The target is ribosomal silencing factor RsfS: MKGKNDLELEKEVSSIVNIIEDKKGQDIKVYDMRGRSPFFDYSILCTGSSSRNIEAIASDIKKSLTNIRNVEGLEECNWVLIDGGDIIVSVFSKDAREYYQLDAFYSGVNGNQTEEEID

The starting antibody Fv, numbered sequentially along each chain: VH: QVQLVQSGAEVKKPGASVKVSCKASGYTFTSYAMNWVRQATGQGLEWMGWMNLRKGTAGYAQKFQGRVTMTRNTSISTAYMELSSLRSEDTAVYYCARLPFPIPPPNHYAMDVWGQGTTVTVSS VL: QSVLTQPPSVSAAPGQKVTISCSGSSSNIGSGAVYWYQQLPGTAPKLLIYSTSKRPSGIPDRFSGSKSGTSATLGITGLQTGDEADYYCGTVNNDGIIYTVFGGGTKLTVL

Backbone model:
């Protein structure tokens, strides 16, 4: 499967962010991992306010992505992982997000890197 | 059956290069990444780098930057690691190891399937 | 040299319990998942624990993992002579590139 060019990826990332905002997803972070990850180009994290909200966000993202490979965590709705190939999306409960510390991981705790906040 | 089969042992002189192959079977090759890890006799494990097998891009440990090249041929499900300018300190067993996508949470890059190892001996 | 520090060896009798520690820092163990690998003599490493405390299919529940602060622990109960191996902790970090770090390894002897 061919990768997408940067413009297509950035459009898809923006579309996903808009979906999350429209569904009142909170604390949206976009991590640019191009050349830094063995799997994907972008990791998008957000927090849903309830199991129902998490499911709604995840459902709309699933409708929008053209190349979903897998979705995990819908039964528990603590961490829903949507694998879009080049873009992965994580919809967390507040407690799960705090517990798993992925924001620190993607920011590069050692390196002081904050990719998505450079905008 | 998921399996990684590596090329046979190599004996090299200092200054030479070695290229180790790792043939995957039993799964969709490009759905995973590949790590390369080495182990000198009586020593611990040392990470060398990863390869995104779908895109063909690689990330290398700083220690090996400039001497290591990781490649793959998707049509035969085979990954390669080439180490140049060999020294006696490069004598080790070299492993390929599969990186599954991090499912389920939390985010992790554990190596779930390993090749049998390729012994590379560098001696004058 | 290893960023993650393990005792070089531990020993216990068959049937006993042993723990193997892995000490790191807030930037690796403190903020990330911990993995454990078992390497039987003359063989490739095998994944034993992932996500700090989870076991792959086929790994018996007498193997357990945990972490607290900047330290992780592998627990092995009901020791068997077949458990005699080297055990490596590992973690993944990000300093602009995702990279793997291993502990120095612990040799378990079952006496």
């Amino acid at each position: 499967m061919k990768g997408k060019n940067d413009l297509e990826l950035e459009k898809e990332v923006s579309s996903i962010v808009n979906i999350i905002e429209d569904k009142k997803g909170q604390d949206i972070k976009v991590y640019d991992m191009r050349g830094r990850s063995p799997f994907f180009d972008y990791s998008i994290l957000c927090t849903g306010s309830s199991s129902r909200n998490i499911e709604a966000i995840a459902s709309d993202i699933k409708k929008s992505l053209t190349n979903i490979r897998n979705v995990e965590g819908l039964e528990e709705c603590n961490w829903v992982l949507i694998d879009g190939g080049d873009i992965i999306v994580s919809v967390f409960s507040k407690d799960a997000r705090e517990y798993y510390q992925l924001d620190a991981f993607y920011s590069g705790v050692n390196g002081n890197q904050t990719e998505e906040e450079i905008d | 059956q998921v399996q990684l089969v590596q090329s046979g042992a190599e004996v090299k002189k200092p200054g030479a290069s070695v290229k180790v192959s790792c043939k995957a079977s039993g799964y969709t090759f490009t759905s995973y990444a590949m790590n390369w890890v080495r182990q000198a006799t009586g020593q611990g494990l040392e990470w060398m780098g990863w390869m995104n097998l779908r895109k063909g891009t690689a990330g290398y440990a700083q220690k090996f930057q400039g001497r290591v090249t990781m490649t793959r041929n998707t049509s035969i499900s085979t990954a390669y690691m080439e180490l140049s300018s060999l020294r006696s300190e490069d004598t080790a067993v070299y492993y390929c190891a599969r990186l599954p996508f991090p499912i389920p949470p939390p985010n992790h890059y554990a190596m779930d399937v390993w090749g049998q190892g390729t012994t590379v001996t560098v001696s004058s | 040299q290893s960023v993650l520090t393990q005792p070089p060896s531990v020993s216990a009798a068959p049937g006993q319990k042993v723990t193997i520690s892995c000490s790191g820092s807030s930037s690796n163990i403190g903020s990330g998942a911990v993995y454990w690998y078992q390497q039987l003599p003359g063989t490739a490493p095998k994944l034993l624990i992932y996500s700090t405390s989870k076991r792959p299919s086929g790994i018996p529940d007498r193997f357990s993992g945990s972490k607290s602060g900047t330290s992780a622990t592998l627990g092995i109960t009901g020791l068997q002579t077949g458990d005699e191996a080297d055990y490596y902790c590992g973690t993944v970090n990000n300093d602009g590139i995702i990279y793997t770090v291993f502990g120095g390894g612990t040799k378990l002897t079952v006496l």

Nothing was measured in a lab: all structures and outcomes are computed predictions.

Step 1 combined heavy-chain N52I and K55N in CDR-H2 with light-chain G96E in CDR-L3. Relative to the starting design, they made the predicted interaction far weaker. Heavy-chain N52 had hydrogen-bonded to the backbone of target P38, heavy-chain K55 had formed salt bridges with target D41 and D86, and the light-chain G96 backbone had bonded to target R36. The variant could not be placed reliably, so blaming lost polar pairings is only an inference. The start remained the working design.

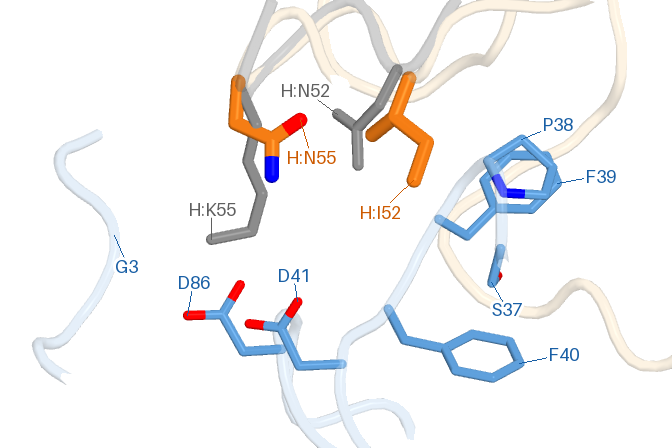
Heavy-chain K55N and N52I, overlaid on the earlier pose, with old side chains gray, new ones orange and target residues, including P38, D41 and D86, blue. Throughout, dashed lines are the polar contacts of just the one model drawn; only those that persist from model to model count as bonds in the text.

Step 2 introduced heavy-chain W50T and R54Q in CDR-H2 and N107M in CDR-H3, plus light-chain N94W in CDR-L3. Computationally, this binder bound far less favorably than the working design. Heavy-chain W50 had covered the target's G35–P38 loop, R54 had paired with target D86, and N107 had touched target L102. Light-chain N94 had hydrogen-bonded to the target backbone at F105 and Y106. No dependable arrangement emerged to show which loss mattered.

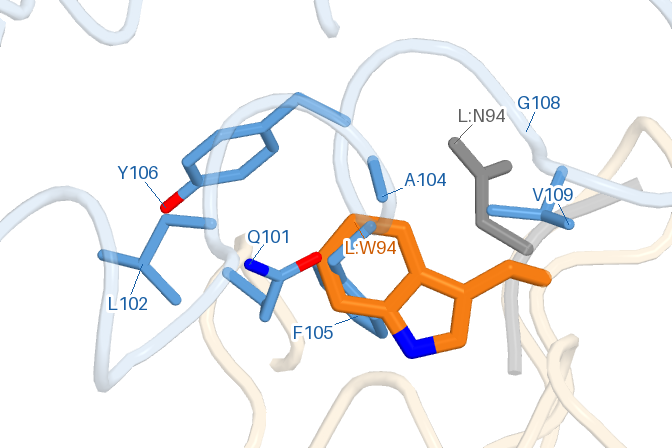
Light-chain N94W, overlaid on the earlier pose, near target F105, Y106 and G108.

Step 3 tested heavy-chain W50M and P106A (CDR-H3) with light-chain S31P (CDR-L1) and Y99S (CDR-L3). This variant's modelled binding was far weaker than the working design's. The methionine reached target P38 and F39 but gave up G35, R36 and S37, and the binder shifted. A flexible side chain may cover this loop less well than a broad ring, although the other mutations could share the blame.

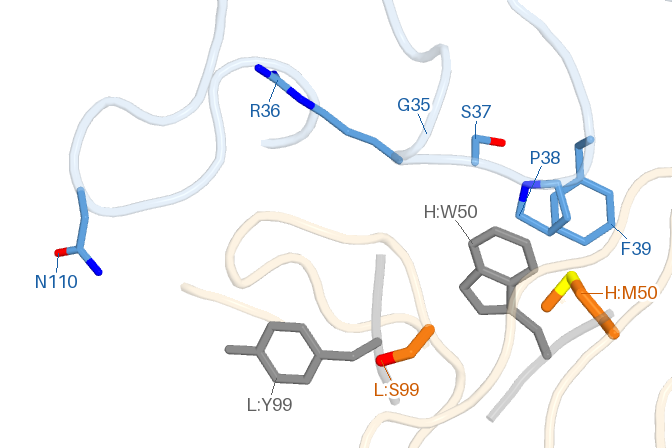
Heavy-chain W50M and light-chain Y99S with target G35–F39 and N110.

Step 4 combined light-chain S31Y and G32N in CDR-L1 with D95G in CDR-L3. Relative to the working design, they made the predicted interaction stronger. The tyrosine lay against target N110, where serine had only grazed Q101, and the asparagine reached target F105, where glycine had lacked a partner. As the binder resettled, heavy-chain R54 gained a hydrogen bond to the target G85 backbone. Larger CDR-L1 side chains plausibly filled unused space, but no mutation was tested alone. All three entered the working design.

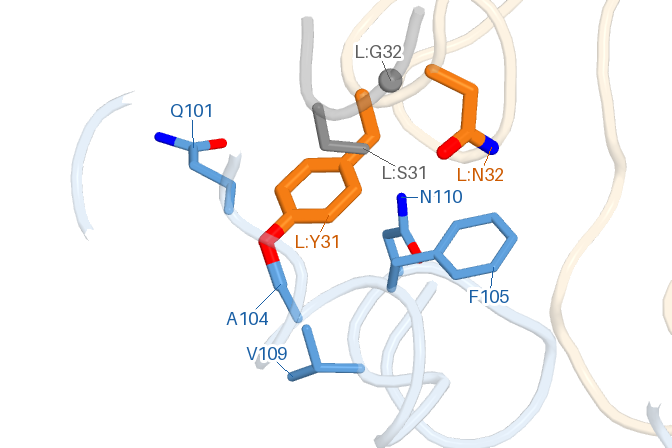
Light-chain S31Y and G32N near target Q101, F105 and N110.

Step 5 introduced heavy-chain P106W with light-chain Y31V, N32F and N94Y. Computationally, this binder bound far less favorably than the working design. Heavy-chain position 106 kept target W79 but lost Y100, and light-chain position 31 lost target N110. Light-chain Y94 exchanged hydrogen bonds with target R36 and F105 for one with G108. The added bulk may have pushed the binder into a poorer fit.

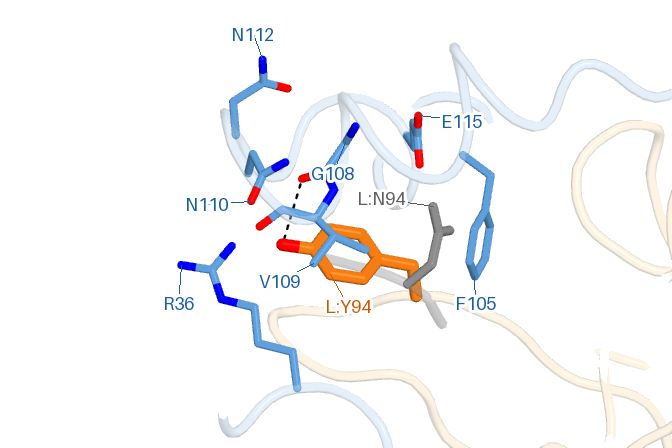
Light-chain N94Y near target R36, F105, G108 and V109.

Step 6 tested heavy-chain F101W and P105Q in CDR-H3 with light-chain N93A in CDR-L3. This variant's modelled binding was on par with that of the working design, which was retained. Tryptophan has a ring NH that phenylalanine lacks, and it hydrogen-bonded to target D83, while the glutamine met target W79. However, heavy-chain position 101 lost contact with target F40, L81 and I88, so gains and losses may have cancelled.

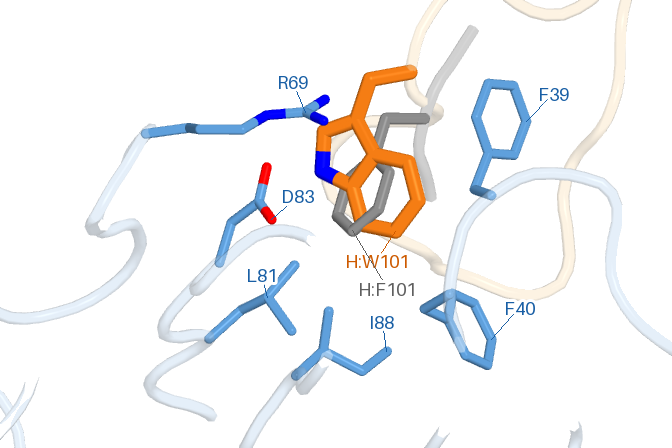
Heavy-chain F101W near target F39, F40, D83 and I88.

Step 7 combined heavy-chain P104L and Y109W in CDR-H3 with light-chain I98F in CDR-L3. Relative to the working design, they made the predicted interaction weaker. The leucine kept target W79 but lost L81, and the tryptophan kept target P38 and F39 but lost F105. The phenylalanine added target M33, apparently too little to compensate.

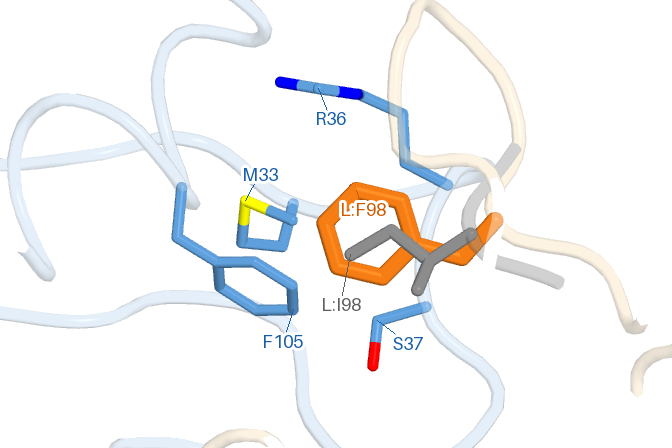
Light-chain I98F near target M33, R36, S37 and F105.

Step 8 introduced heavy-chain P104S with light-chain G95L and G96T. Computationally, this binder bound less favorably than the working design. The proline had rested on target W79 and L81, whereas serine found no lasting partner. Light-chain T96 preserved the backbone hydrogen bond to target R36, and L95 only brushed the surface. Lost nonpolar contact is one possible cause, and lost glycine flexibility another.

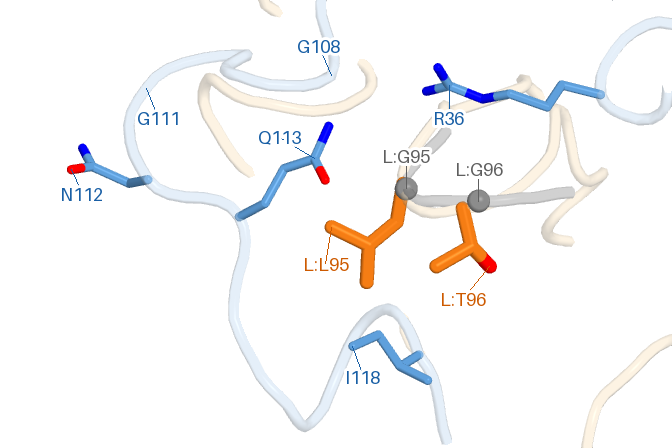
Light-chain G95L and G96T near target R36, G108 and Q113.

Step 9 tested heavy-chain F101W, I103P and P105Q in CDR-H3 with light-chain N94L. This variant's modelled binding was far stronger than the working design's, and all four mutations were carried forward. The tryptophan now hydrogen-bonded to target D83 while staying against F39, F40 and I88. The glutamine lay on target Y100, and the new proline made little contact, perhaps shaping the loop instead. Light-chain L94 traded hydrogen bonds for a largely hydrophobic patch of target M33, R36, F105 and Y106. Since F101W and P105Q had brought no net gain alongside N93A in step 6, their value probably depended on the accompanying mutations.

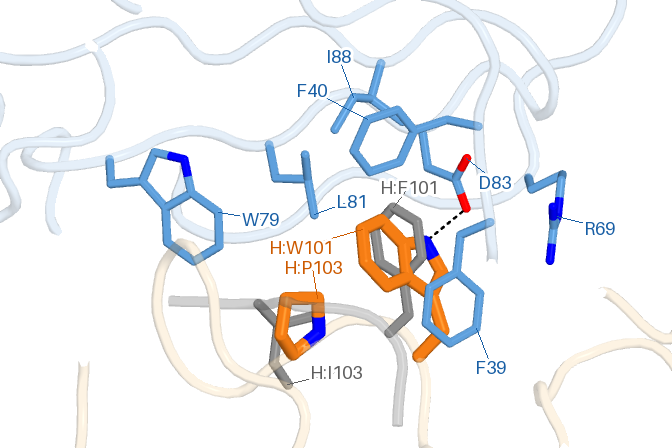
Heavy-chain F101W and I103P near target F39, W79, D83 and I88.

Step 10 combined heavy-chain R54K and P106L with light-chain S27Q and Y31L in CDR-L1. Relative to the new working design, they made the predicted interaction weaker. Lysine kept the positive charge but lost the salt bridge to target D86, suggesting that arginine's reach and shape mattered. Heavy-chain P106 had nestled among target W79, F92, Y100 and L102, whereas leucine merely grazed W79. Light-chain Q27 also drew back from target N110.

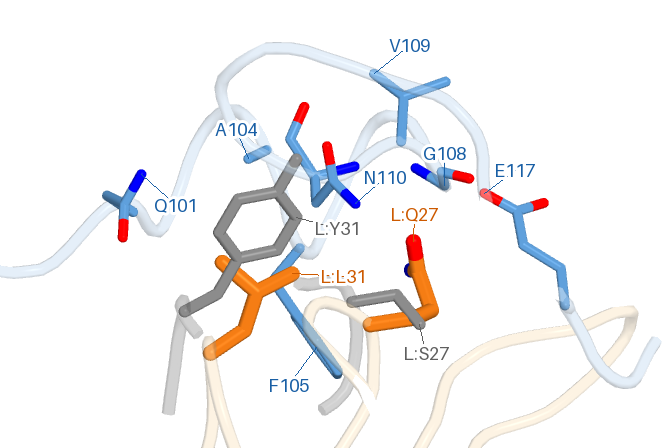
Light-chain Y31L and S27Q near target Q101, A104 and N110.

Step 11 introduced heavy-chain W101F, P103I and Q105P with light-chain G95D, restoring four starting residues. Computationally, this binder bound far less favorably than the working design. The tryptophan's hydrogen bond to target D83 vanished, as did the glycine's backbone bond to target R36, and heavy-chain P106 left target F92 and Y100. Light-chain L94 was still present, so it evidently could not sustain the gain in this setting.

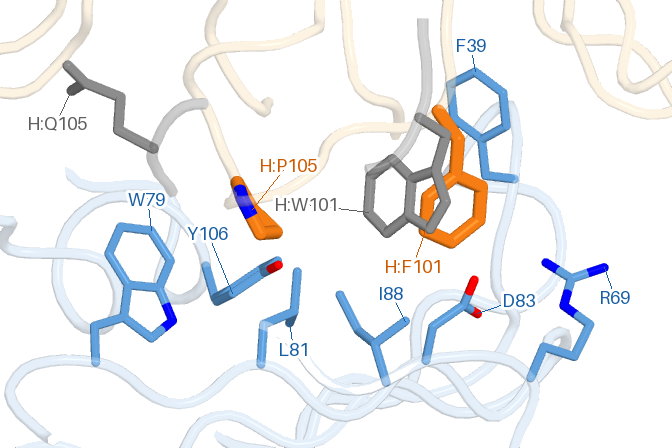
Heavy-chain W101F and Q105P near target F39, W79, L81 and D83.

Step 12 tested heavy-chain R54L, N107S and Y109L with light-chain G30R in CDR-L1. This variant's modelled binding was far weaker than the working design's. In the heavy chain, uncharged L54 could not pair with target D86, S107 lost target L102 and F105, and L109 only skimmed target F39, where tyrosine had covered both P38 and F39. The new arginine found no stable partner to offset these losses.

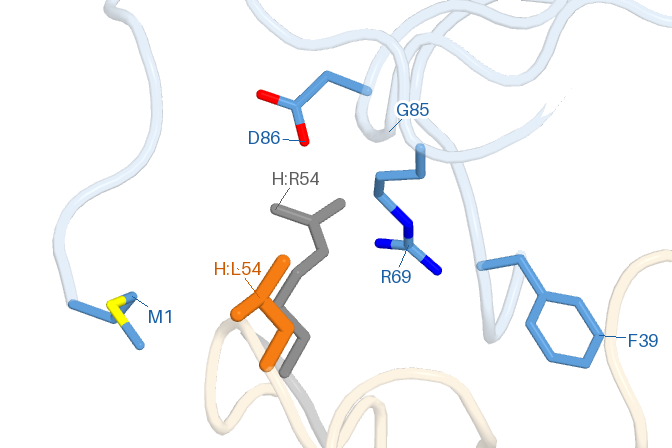
Heavy-chain R54L near target R69, G85 and D86.

Step 13 combined heavy-chain L99V and W101F in CDR-H3 with light-chain Y31L and I98V. Relative to the working design, they made the predicted interaction weaker. Heavy-chain V99 no longer reached target P38, and F101 stayed in place without the hydrogen bond to target D83. Light-chain V98 kept its backbone bond to target R36 but lost M33, S37, P38 and F105. The shorter side chains probably left gaps.

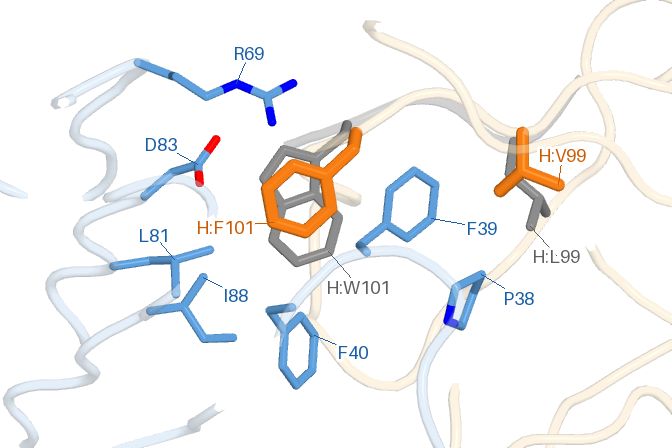
Heavy-chain W101F and L99V near target P38, F39 and D83.

Step 14 introduced heavy-chain N52V, P103Y and P104V with light-chain N93M. Computationally, this binder bound far less favorably than the working design. Heavy-chain V52 still touched target P38 but had no amide to bond with its backbone. The two prolines had made little contact, yet replacing them may have loosened CDR-H3, since heavy-chain P102 left target E72 and P106 left target F92 and Y100.

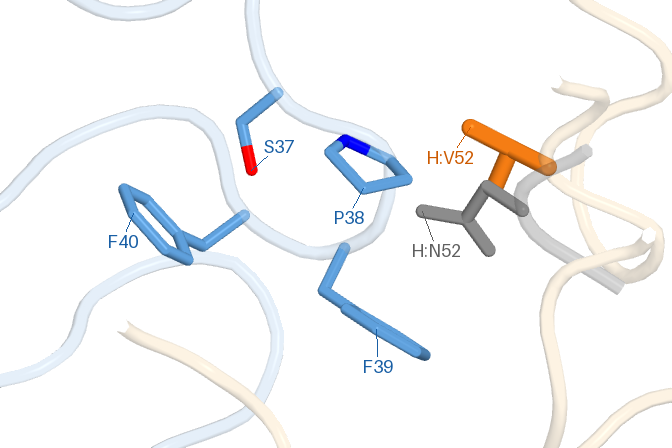
Heavy-chain N52V near target S37–F40.

Step 15 tested heavy-chain R54H with light-chain N32D and G96N. This variant's modelled binding was far weaker than the working design's. Histidine, shorter than arginine and usually neutral, lost target G85 and D86. The aspartate drew away from target F105, perhaps because a charge is costly to bury against an aromatic ring. Light-chain N96 retained the backbone bond to target R36.

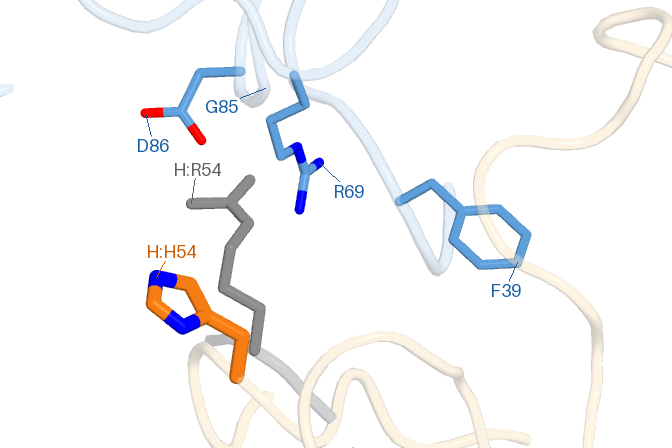
Heavy-chain R54H near target F39, R69, G85 and D86.

Step 16 combined heavy-chain N52S, W101R, Q105P and N107F. Relative to the working design, they made the predicted interaction weaker. Serine preserved the hydrogen bond to target P38. Arginine gained a salt bridge with target D83 and bonds to the F39 and G85 backbones, but lost F40 and I88 and approached the positively charged target R69. The proline and phenylalanine lost target Y100 and L102, respectively. Repulsion and poorer packing may have outweighed the new polar contacts.

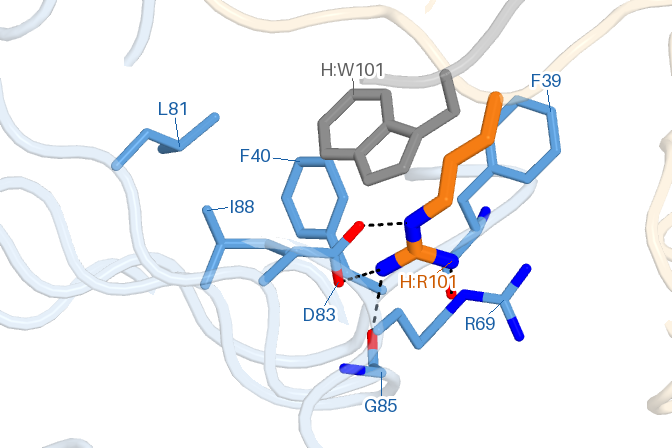
Heavy-chain W101R near target F39, R69, D83 and G85.

Step 17 introduced heavy-chain Y32V (CDR-H1) with light-chain N32L, V92Y (CDR-L3) and L94F. Computationally, this binder bound far less favorably than the working design. Light-chain Y92 only grazed target F105, where valine had fitted closely, while the other mutated positions kept their partners. These local contacts explain little of so large a drop. The binder also shifted, possibly through crowding, and heavy-chain W101 lost target D83.

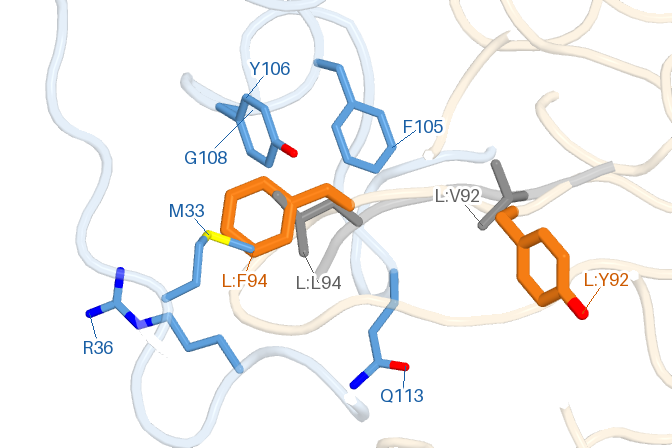
Light-chain L94F and V92Y near target M33, R36, F105 and Y106.

The best design overall came from step 9 and was predicted to bind far more strongly than the start. It carried heavy-chain F101W, I103P and P105Q with light-chain S31Y, G32N, N94L and D95G.

Its sequence: VH: QVQLVQSGAEVKKPGASVKVSCKASGYTFTSYAMNWVRQATGQGLEWMGWMNLRKGTAGYAQKFQGRVTMTRNTSISTAYMELSSLRSEDTAVYYCARLPWPPPQPNHYAMDVWGQGTTVTVSS VL: QSVLTQPPSVSAAPGQKVTISCSGSSSNIGYNAVYWYQQLPGTAPKLLIYSTSKRPSGIPDRFSGSKSGTSATLGITGLQTGDEADYYCGTVNLGGIIYTVFGGGTKLTVL

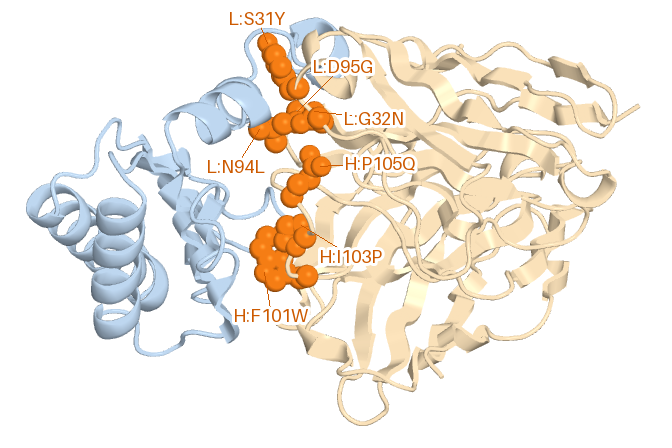
The whole final complex, with the target pale blue, the binder pale orange and side chains that differ from the start as orange spheres.

Because mutations always came in groups, the preferences at single positions are inferences. Around target P38 and F39, the predictions favored broad nonpolar cover from heavy-chain W50, L99 and Y109, with a small hydrogen-bonding residue at 52. At target D41 and D86, they favored the positive charges of heavy-chain K55 and R54. Heavy-chain W101 suited its site by combining aromatic packing with a hydrogen bond to target D83, within a proline-rich CDR-H3 that seated P106 among target W79, F92, Y100 and L102.

Around target F105, the predictions favored aliphatic light-chain V92, L94 and I98, with neutral N32 and Y31 alongside, and glycines at 95 and 96 offering their backbones to target R36. They disfavored designs that replaced heavy-chain R54 or the prolines at 103, 104 and 106, shortened the nonpolar side chains around target P38, or added bulky aromatics to CDR-L3.